Designing a nanobody against an antibiotic biosynthesis monooxygenase

The target is an antibiotic biosynthesis monooxygenase from an Actinomycetota bacterium, with this sequence: MIVEHALFTIRAGSEADFEAAFEQARLVIATSQGFGSLNLSRCIETPEQYLLLVEWDTLEDHTVGFRESELFVEWRRILSPYFDSLPEVTHFTPLTRS

The starting binder is a nanobody (VHH): QVQLVESGGGLVQAGGSLRLSCAASGFITDNSVWRWYRQAPGKEREWVAAIIWISGKTYYADSVKGRFTISRDNAKNTVYLQMNSLKPEDTAVYYCNVVDLPTLTPTLQYWGQGTQVTVSA

Here is the predicted structure of the unmutated complex.
């Protein structure tokens, strides 16, 4: 199991619309093979930034299964109108759990 | 406690049809996604199909598109997998999975015990 770390920067003034659109997008990503869970958080210091954490069974479930699928096309259609810049995406192996 | 129970598996000849059911006991919100997976002996678990409960929007693996149909029955808290034009390579244990994404709580995930589908030549 791995964690996707996606940092979104949202166009100024579009934050509420982005959050509303995310309610639809999170159901789309949840259809994907290997999807485990997600959490979306808003940055306190820089309120136009959002952190998405997604648990995947494998790295390839995200990078190949989701990213190369029709699900990703729909994900981008729902969310990309609100992006100020391309999301910054990295992946982590969890070392502690509680 | 949420429990998922699959049914409808069995032995069928190639070209035949089966309908699988996944019934949930306990509470699952409308903000949920119901998925079918399958696992053949010695193979990794394979995603087959998914439905977004609230909208009814469906998604399929390329290997089953045009042959399988996922659907829901709101009144019975049940999802179906209609499998037509079955092939020996569809032989697997089929698992129901639910991802519940309530707005104010953590993601919850549930798995059924599985139902065996065997397709003979």
């Amino acid at each position: 199991m791995i964690v996707e770390h996606a940092l979104f920067t949202i166009r100024a003034g579009s934050e509420a619309d982005f959050e509303a659109a995310f309610e639809q997008a999170r159901l789309v990503i949840a259809t994907s093979q290997g999807f485990g869970s997600l959490n979306l958080s808003r940055c306190i210091e820089t309120p136009e930034q959002y952190l998405l954490l997604v648990e995947w069974d494998t790295l390839e479930d995200h990078t190949v299964g989701f990213r190369e699928s029709e699900l990703f096309v729909e994900w981008r259609r729902i969310l990309s109108p609100y992006f100020d810049s391309l999301p910054e995406v990295t992946h982590f192996t969890p070392l502690t759990r509680s | 406690q949420v429990q998922l129970v699959e049914s409808g598996g069995g032995l069928v000849q190639a070209g035949g049809s089966l309908r699988l059911s996944c019934a949930a006991s306990g509470f699952i919100t409308d903000n949920s996604v119901w998925r079918w997976y399958r696992q053949a002996p010695g193979k990794e678990r394979e995603w087959v199909a998914a439905i977004i409960w609230i909208s009814g929007k469906t998604y399929y693996a390329d290997s089953v598109k045009g042959r399988f149909t996922i659907s829901r029955d709101n009144a019975k808290n049940t999802v179906y997998l209609q499998m037509n034009s079955l092939k020996p390579e569809d032989t697997a244990v089929y698992y129901c999975n639910v991802v519940d994404l309530p707005t104010l709580t953590p993601t919850l995930q549930y798995w059924g015990q599985g139902t065996q589908v065997t397709v003979s030549a």

Residues are numbered sequentially along each chain, not by an antibody scheme. All structures and outcomes here come from computational prediction and may differ from real binding.

The nanobody sits across a target helix, the loop after it and the next strand. Its V33 (CDR1), A50, I52 and Y59 (CDR2) gather around the target's T31, at the end of the helix. Binder R35 and the framework residues Y37, R45 and W47 hydrogen-bond to the target backbone between A30 and F35. In CDR3, V99 and L101 rest against target F35, while T107 and Q109 bond to the backbone between F35 and L38. At the edges, binder R45, K57 and K65 form salt bridges with target D57, E74 and E70, respectively.

Each trial mutates the template, meaning the best design so far, and is compared with it.

Trial 1. S32Y/A50Y/T103S changes all three binder CDRs. A50 lies against target T31, while S32 only grazes target L27, and T103 grazes E23 and R26. Once these mutations are made, the predicted interaction is severely undermined. No reliable pose emerges. A tyrosine may be too large for the space alanine occupies beside T31, but the three effects cannot be separated.

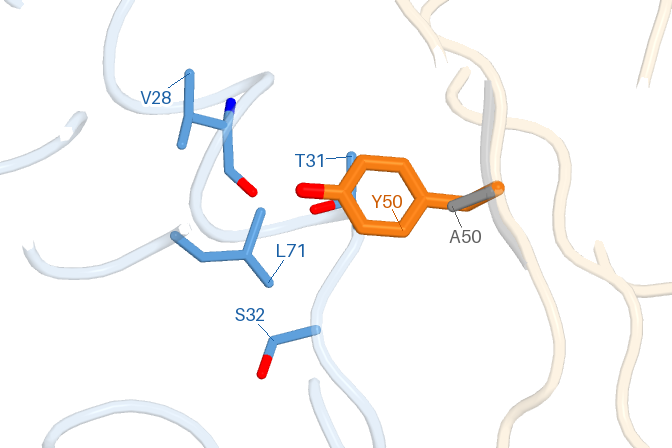
A50Y laid onto the template's pose near target V28, T31, S32 and L71, with the old side chain gray, the new one orange and target residues blue. Here and below, any dashes link polar atoms that lie close in one sampled model; the text goes by what most predictions agree on, which may be fewer bonds.

Trial 2. T107F replaces a CDR3 threonine that touches target S37 and hydrogen-bonds to the backbone of L38. Predicted affinity is sharply down. The phenylalanine still touches S37, but it has no hydroxyl and the bond is gone. Binder R35, Y37 and R45 each lose a hydrogen bond too, suggesting that the ring disturbs how the whole nanobody sits.

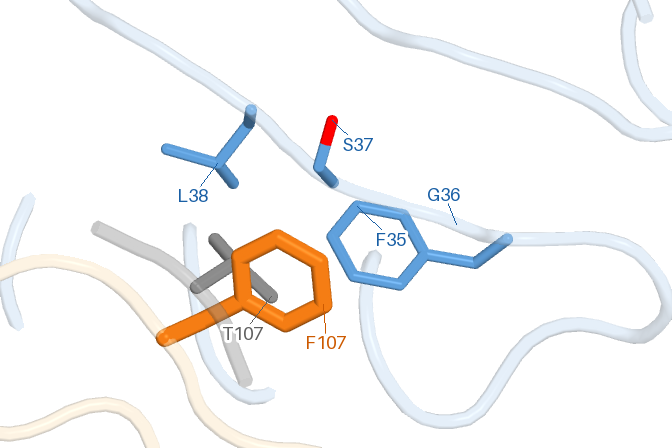
T107F beside target F35, G36, S37 and L38.

Trial 3. V33I/R35N/T107D alters that threonine along with two CDR1 residues. Binder V33 touches target L27, A30 and T31, and binder R35 touches T31 and bonds to the backbone of target A30, S32 and F35. Against the target, this variant is predicted to perform far worse than the template, and it has no dependable pose. Asparagine is probably too short to replace arginine's bonds, though any of the mutations could contribute.

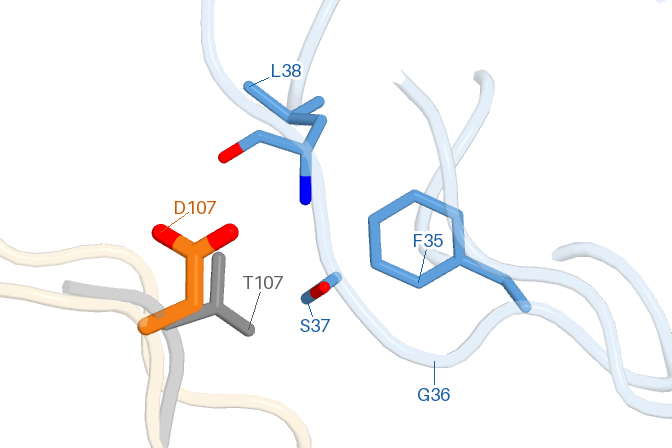
T107D laid onto the template's pose near target F35, G36, S37 and L38.

Trial 4. In V33P/I52L/T103K, binder V33 and I52 both start out against the target helix, I52 covering L27, V28 and T31, while T103 is peripheral. Relative to the template, the variant is expected to bind far worse. P33 loses target L27 and L52 loses V28, although K103 now reaches E23 and binder N31 meets L27. A poorer fit to the helix is a plausible cause, but no single mutation is isolated.

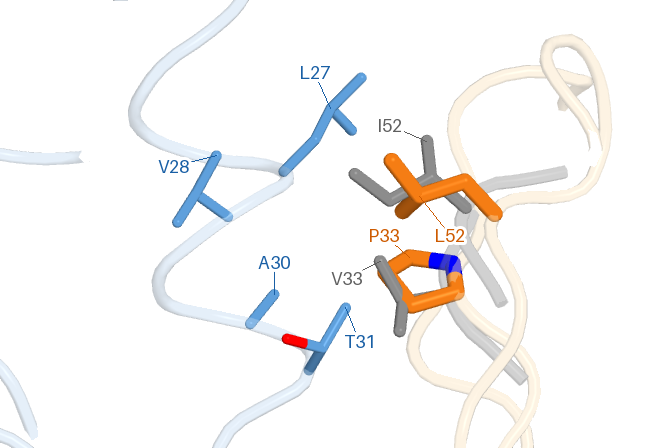
V33P and I52L with target L27, V28, A30 and T31.

Trial 5. N31S/V33P pairs the same proline with a change at binder N31, which only brushes target L27. With both in place, the modelled interaction is greatly weakened, and the pose is too uncertain to read. Proline, which restricts the backbone and removes its NH, is shared with trial 4 and is the likelier culprit, though it is never tested alone.

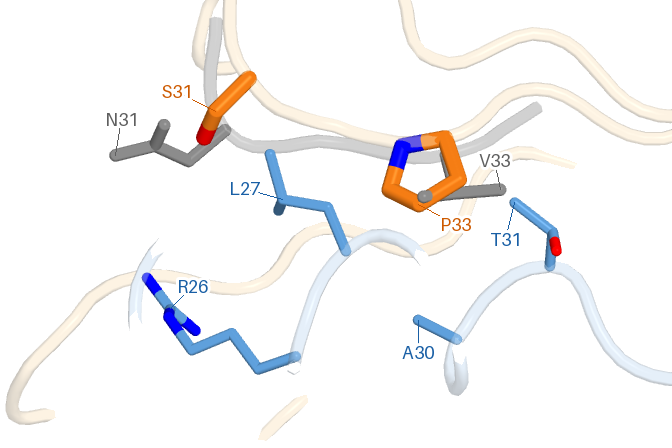
N31S and V33P near target R26, L27, A30 and T31.

Trial 6. D30S removes a negative charge from a binder CDR1 position with no consistent target contact. Predicted affinity is essentially flat. The serine makes no lasting contact either, and binder R45 and Q109 each give up a hydrogen bond at no evident cost. The position seems to matter little, and the template stays.

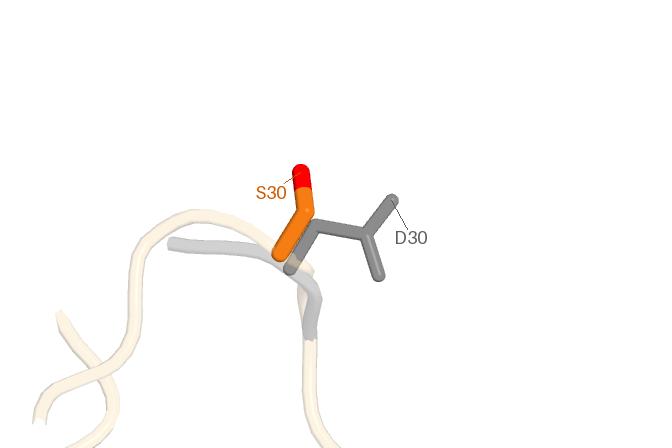
D30S, with no target residue close enough to draw.

Trial 7. S32T/I54K changes two binder residues, in CDR1 and CDR2, that each just graze target L27. The variant is predicted to perform better than the template and takes its place. T32 still grazes L27, K54 has no stable contact, and binder R35, Y37 and R45 each lose an interaction, so the contacts do not explain the gain. Lysine may suit a largely exposed site better than isoleucine, but neither mutation can be credited alone.

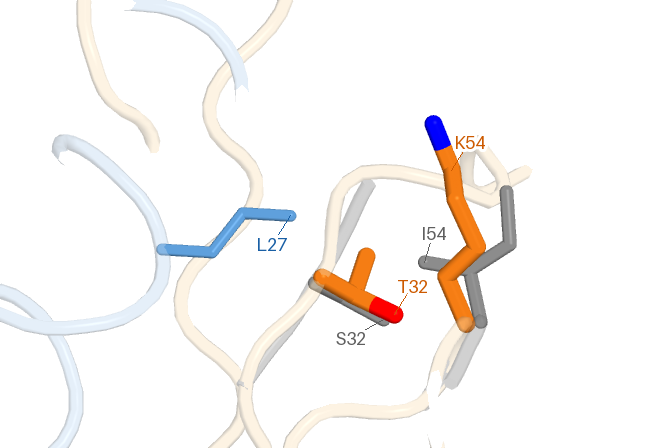
S32T and I54K near target L27.

Trial 8. L101W enlarges a CDR3 leucine that, in this template, rests on target A30, F35 and L38. Relative to the template, it is predicted to bind worse. Tryptophan keeps those partners and adds R26 and L27. However, binder R35 loses its contact with target T31 and its bond to S32, and binder Y37 loses its bond to G34. The large ring probably gains surface by displacing its neighbors.

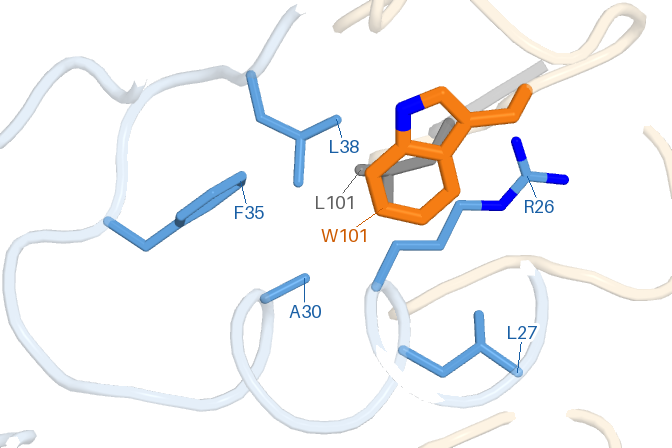
L101W among target R26, L27, A30, F35 and L38.

Trial 9. P106Y replaces a CDR3 proline that has no regular contact with the target. Once it is made, the predicted interaction is strengthened, and this variant becomes the template. The tyrosine merely skims target L38, but the loop around it engages differently. The backbones of binder L101 and T103 now bond to target R26, and L104 reaches F22, while L101 leaves A30 and L38. Removing proline's constraint may let CDR3 settle more favorably.

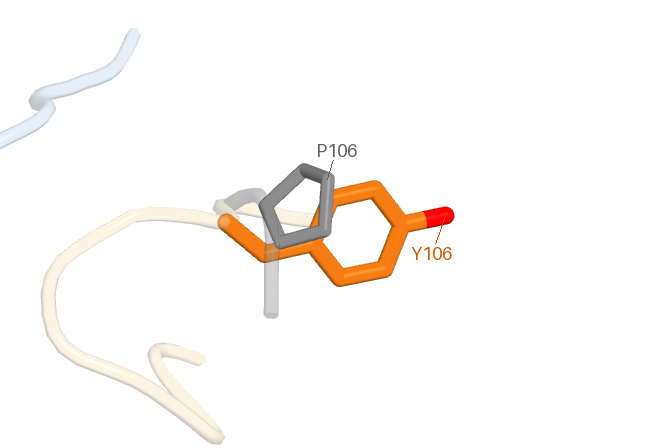
P106Y, with no target residue near enough to be shown.

Trial 10. L101W is tried on the new template, where the leucine lies against target R26 and bonds to it through the backbone. Predicted affinity is down by a wide margin. Tryptophan touches R26, L27, A30 and F35, but the backbone bond disappears. Binder R35 loses the same two interactions as in trial 8, and V99 comes off target F35. In both settings, the extra bulk appears to disrupt the surrounding fit.

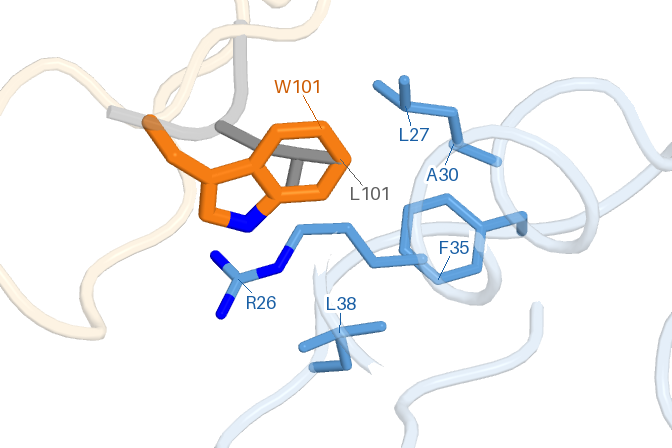
L101W in the new template, with target R26, L27, A30, F35 and L38.

Trial 11. Y59E puts an acid in place of the CDR2 tyrosine that spans target T31 and L71. The variant is modelled to perform worse than the template. Glutamate keeps L71 but not T31, and binder R35 and Q109 also lose interactions. The missing ring is a likely cause, and a negative charge near target E74 may add to the cost.

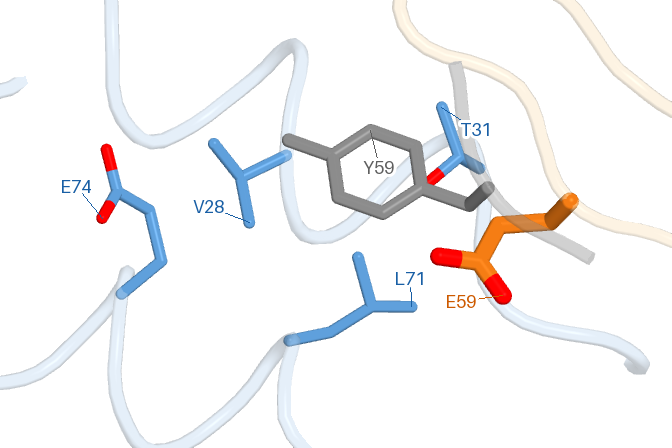
Y59E near target V28, T31, L71 and E74.

Trial 12. V33T swaps one methyl group for a hydroxyl on the binder valine that touches target L27, A30 and T31. Relative to the template, it is expected to bind about the same, so it is not kept. Threonine preserves all three contacts and adds a hydrogen bond to the A30 backbone, while binder N31 meets target R26. The shared branched shape seems to be what counts, and the new bond may only repay the cost of burying a polar group.

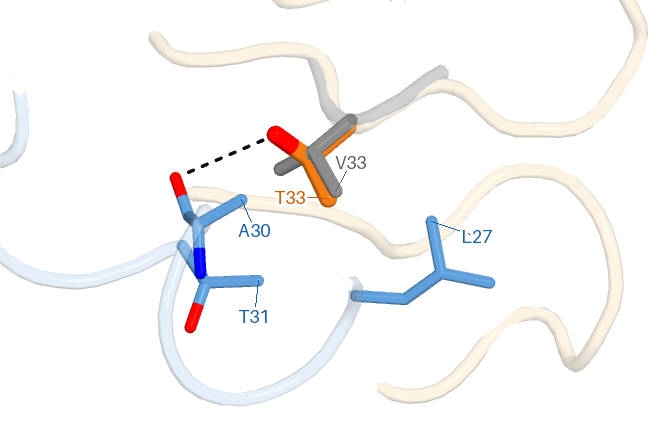
V33T against target L27, A30 and T31.

Trial 13. T29S/Y59E again replaces the tyrosine on target T31 and L71, and also trims binder T29, which has no persistent contact. Once both mutations are made, the predicted interaction is undermined. S29 stays clear of the target and E59 again misses T31. Binder K57 gains a salt bridge with target E74, but R35, T103 and T105 lose interactions. Given trial 11, Y59E probably accounts for the decline.

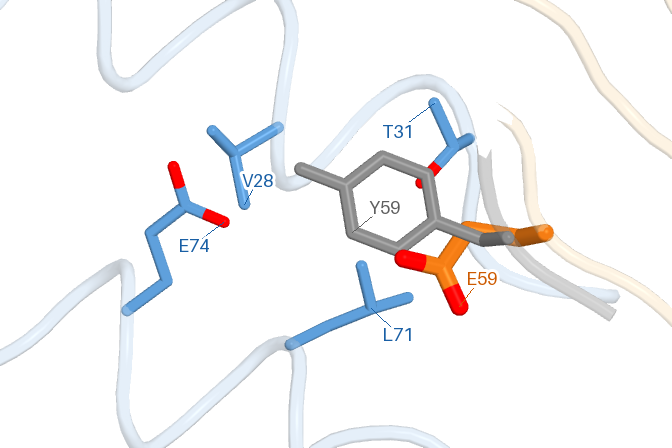
Y59E in the double mutant, with target V28, T31, L71 and E74.

Trial 14. Y59G removes the side chain that covers target T31 and L71 altogether. Predicted affinity is down. Glycine holds neither partner and binder T103 loses its bond to target R26, although the bridge from binder K57 to target E74 appears again. Because a neutral replacement also scores poorly, charge cannot be the whole story at this position. Loss of the ring's packing fits all three Y59 variants.

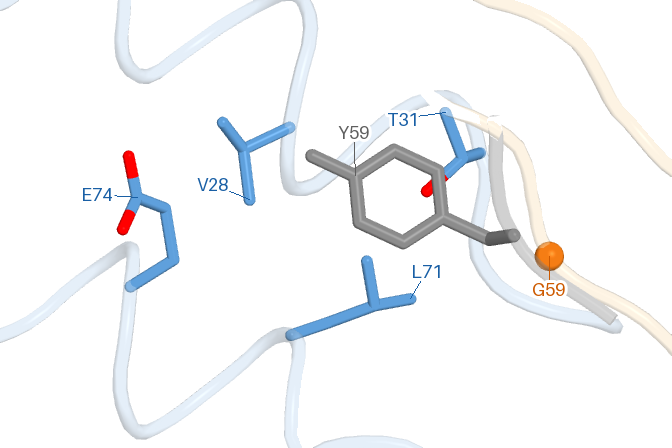
Y59G near target V28, T31, L71 and E74.

Trial 15. L101V shortens the binder leucine that lies on target R26 and bonds to it. Against the target, the variant is predicted to perform worse than the template. Valine keeps both interactions and adds L38, but binder T103 and L104 lose their hold on R26. With tryptophan also disfavored, leucine seems to have the size and shape that keep this loop seated.

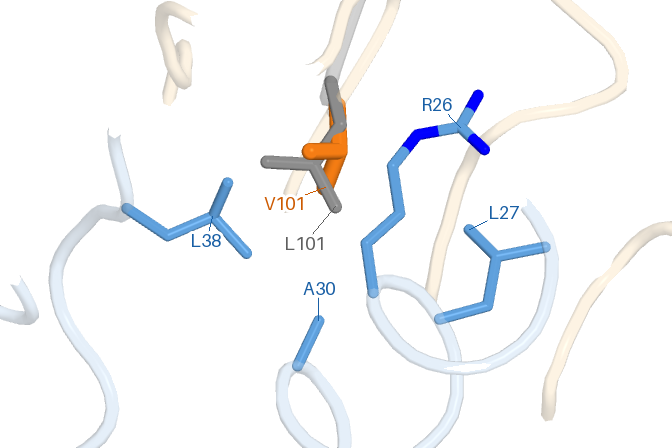
L101V with target R26, L27, A30 and L38.

Trial 16. N31D/T105S/Y106S changes CDR1 and CDR3 together. Binder N31 now hydrogen-bonds to target R26, T105 touches target N39 and bonds to it through the backbone, and Y106 skims L38. Relative to the template, the variant is predicted to bind better, and it is kept. D31 lies against R26 and forms a salt bridge with it. S105 retains the backbone bond, and S106 still skims L38. Binder K57 pairs with target E74, while T103 loses its bond to R26. The new charge pair at D31 is an appealing explanation, though it is not isolated. Tyrosine at 106 appears dispensable, consistent with the gain in trial 9 coming from the removal of proline.

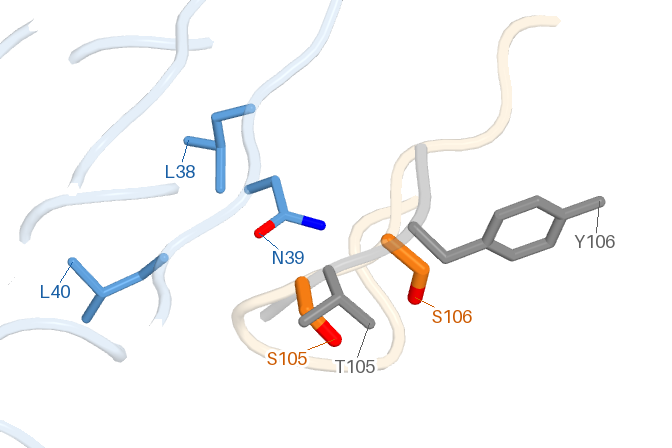
T105S and Y106S beside target L38, N39 and L40.

The best design overall is that of trial 16, which carries N31D/S32T/I54K/T105S/P106S relative to the start. It has a confidently modelled interface and is predicted to bind far better than the starting nanobody.

Its sequence is: QVQLVESGGGLVQAGGSLRLSCAASGFITDDTVWRWYRQAPGKEREWVAAIIWKSGKTYYADSVKGRFTISRDNAKNTVYLQMNSLKPEDTAVYYCNVVDLPTLSSTLQYWGQGTQVTVSA

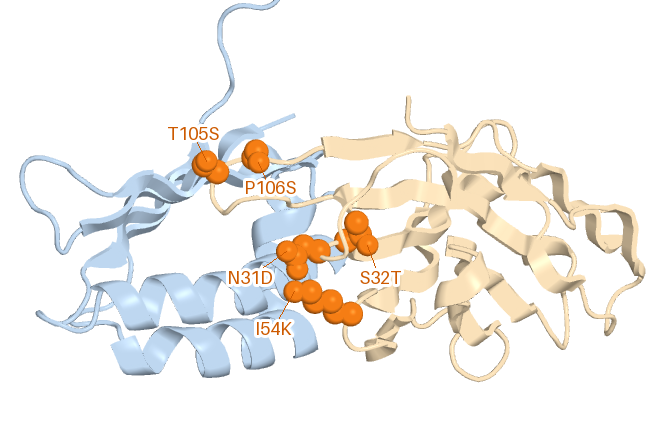
The final complex, with the target pale blue, the binder pale orange and side chains that differ from the start as orange spheres.

What does this target want from a binder? The predictions favor a close fit around target L27, V28 and T31, supplied by a small branched residue at binder position 33 (valine or threonine), A50, I52 and the ring of Y59. They favor retaining the polar side chains of binder R35, Y37, W47, T107 and Q109, which bond to the target backbone between T31 and L38.

In CDR3, the favored arrangement has leucine at 101 against target R26, V99 on target F35, and no proline at 106. Binder L104 then lies among target E19, F22, E23, R26 and L40, and the backbones of L104 and S105 bond to target L40 and N39. At the rim, the best design matches charges, with binder D31 facing target R26 and binder K57 facing target E74.

The predictions argue against large aromatics at binder positions 101 and 107, valine at 101, and giving up the ring at 59. Proline at 33, tyrosine at 50 and loss of R35 are also suspect, although these are seen only alongside other mutations. All the predicted gains come from changing residues at the margins while leaving the central side chains in place.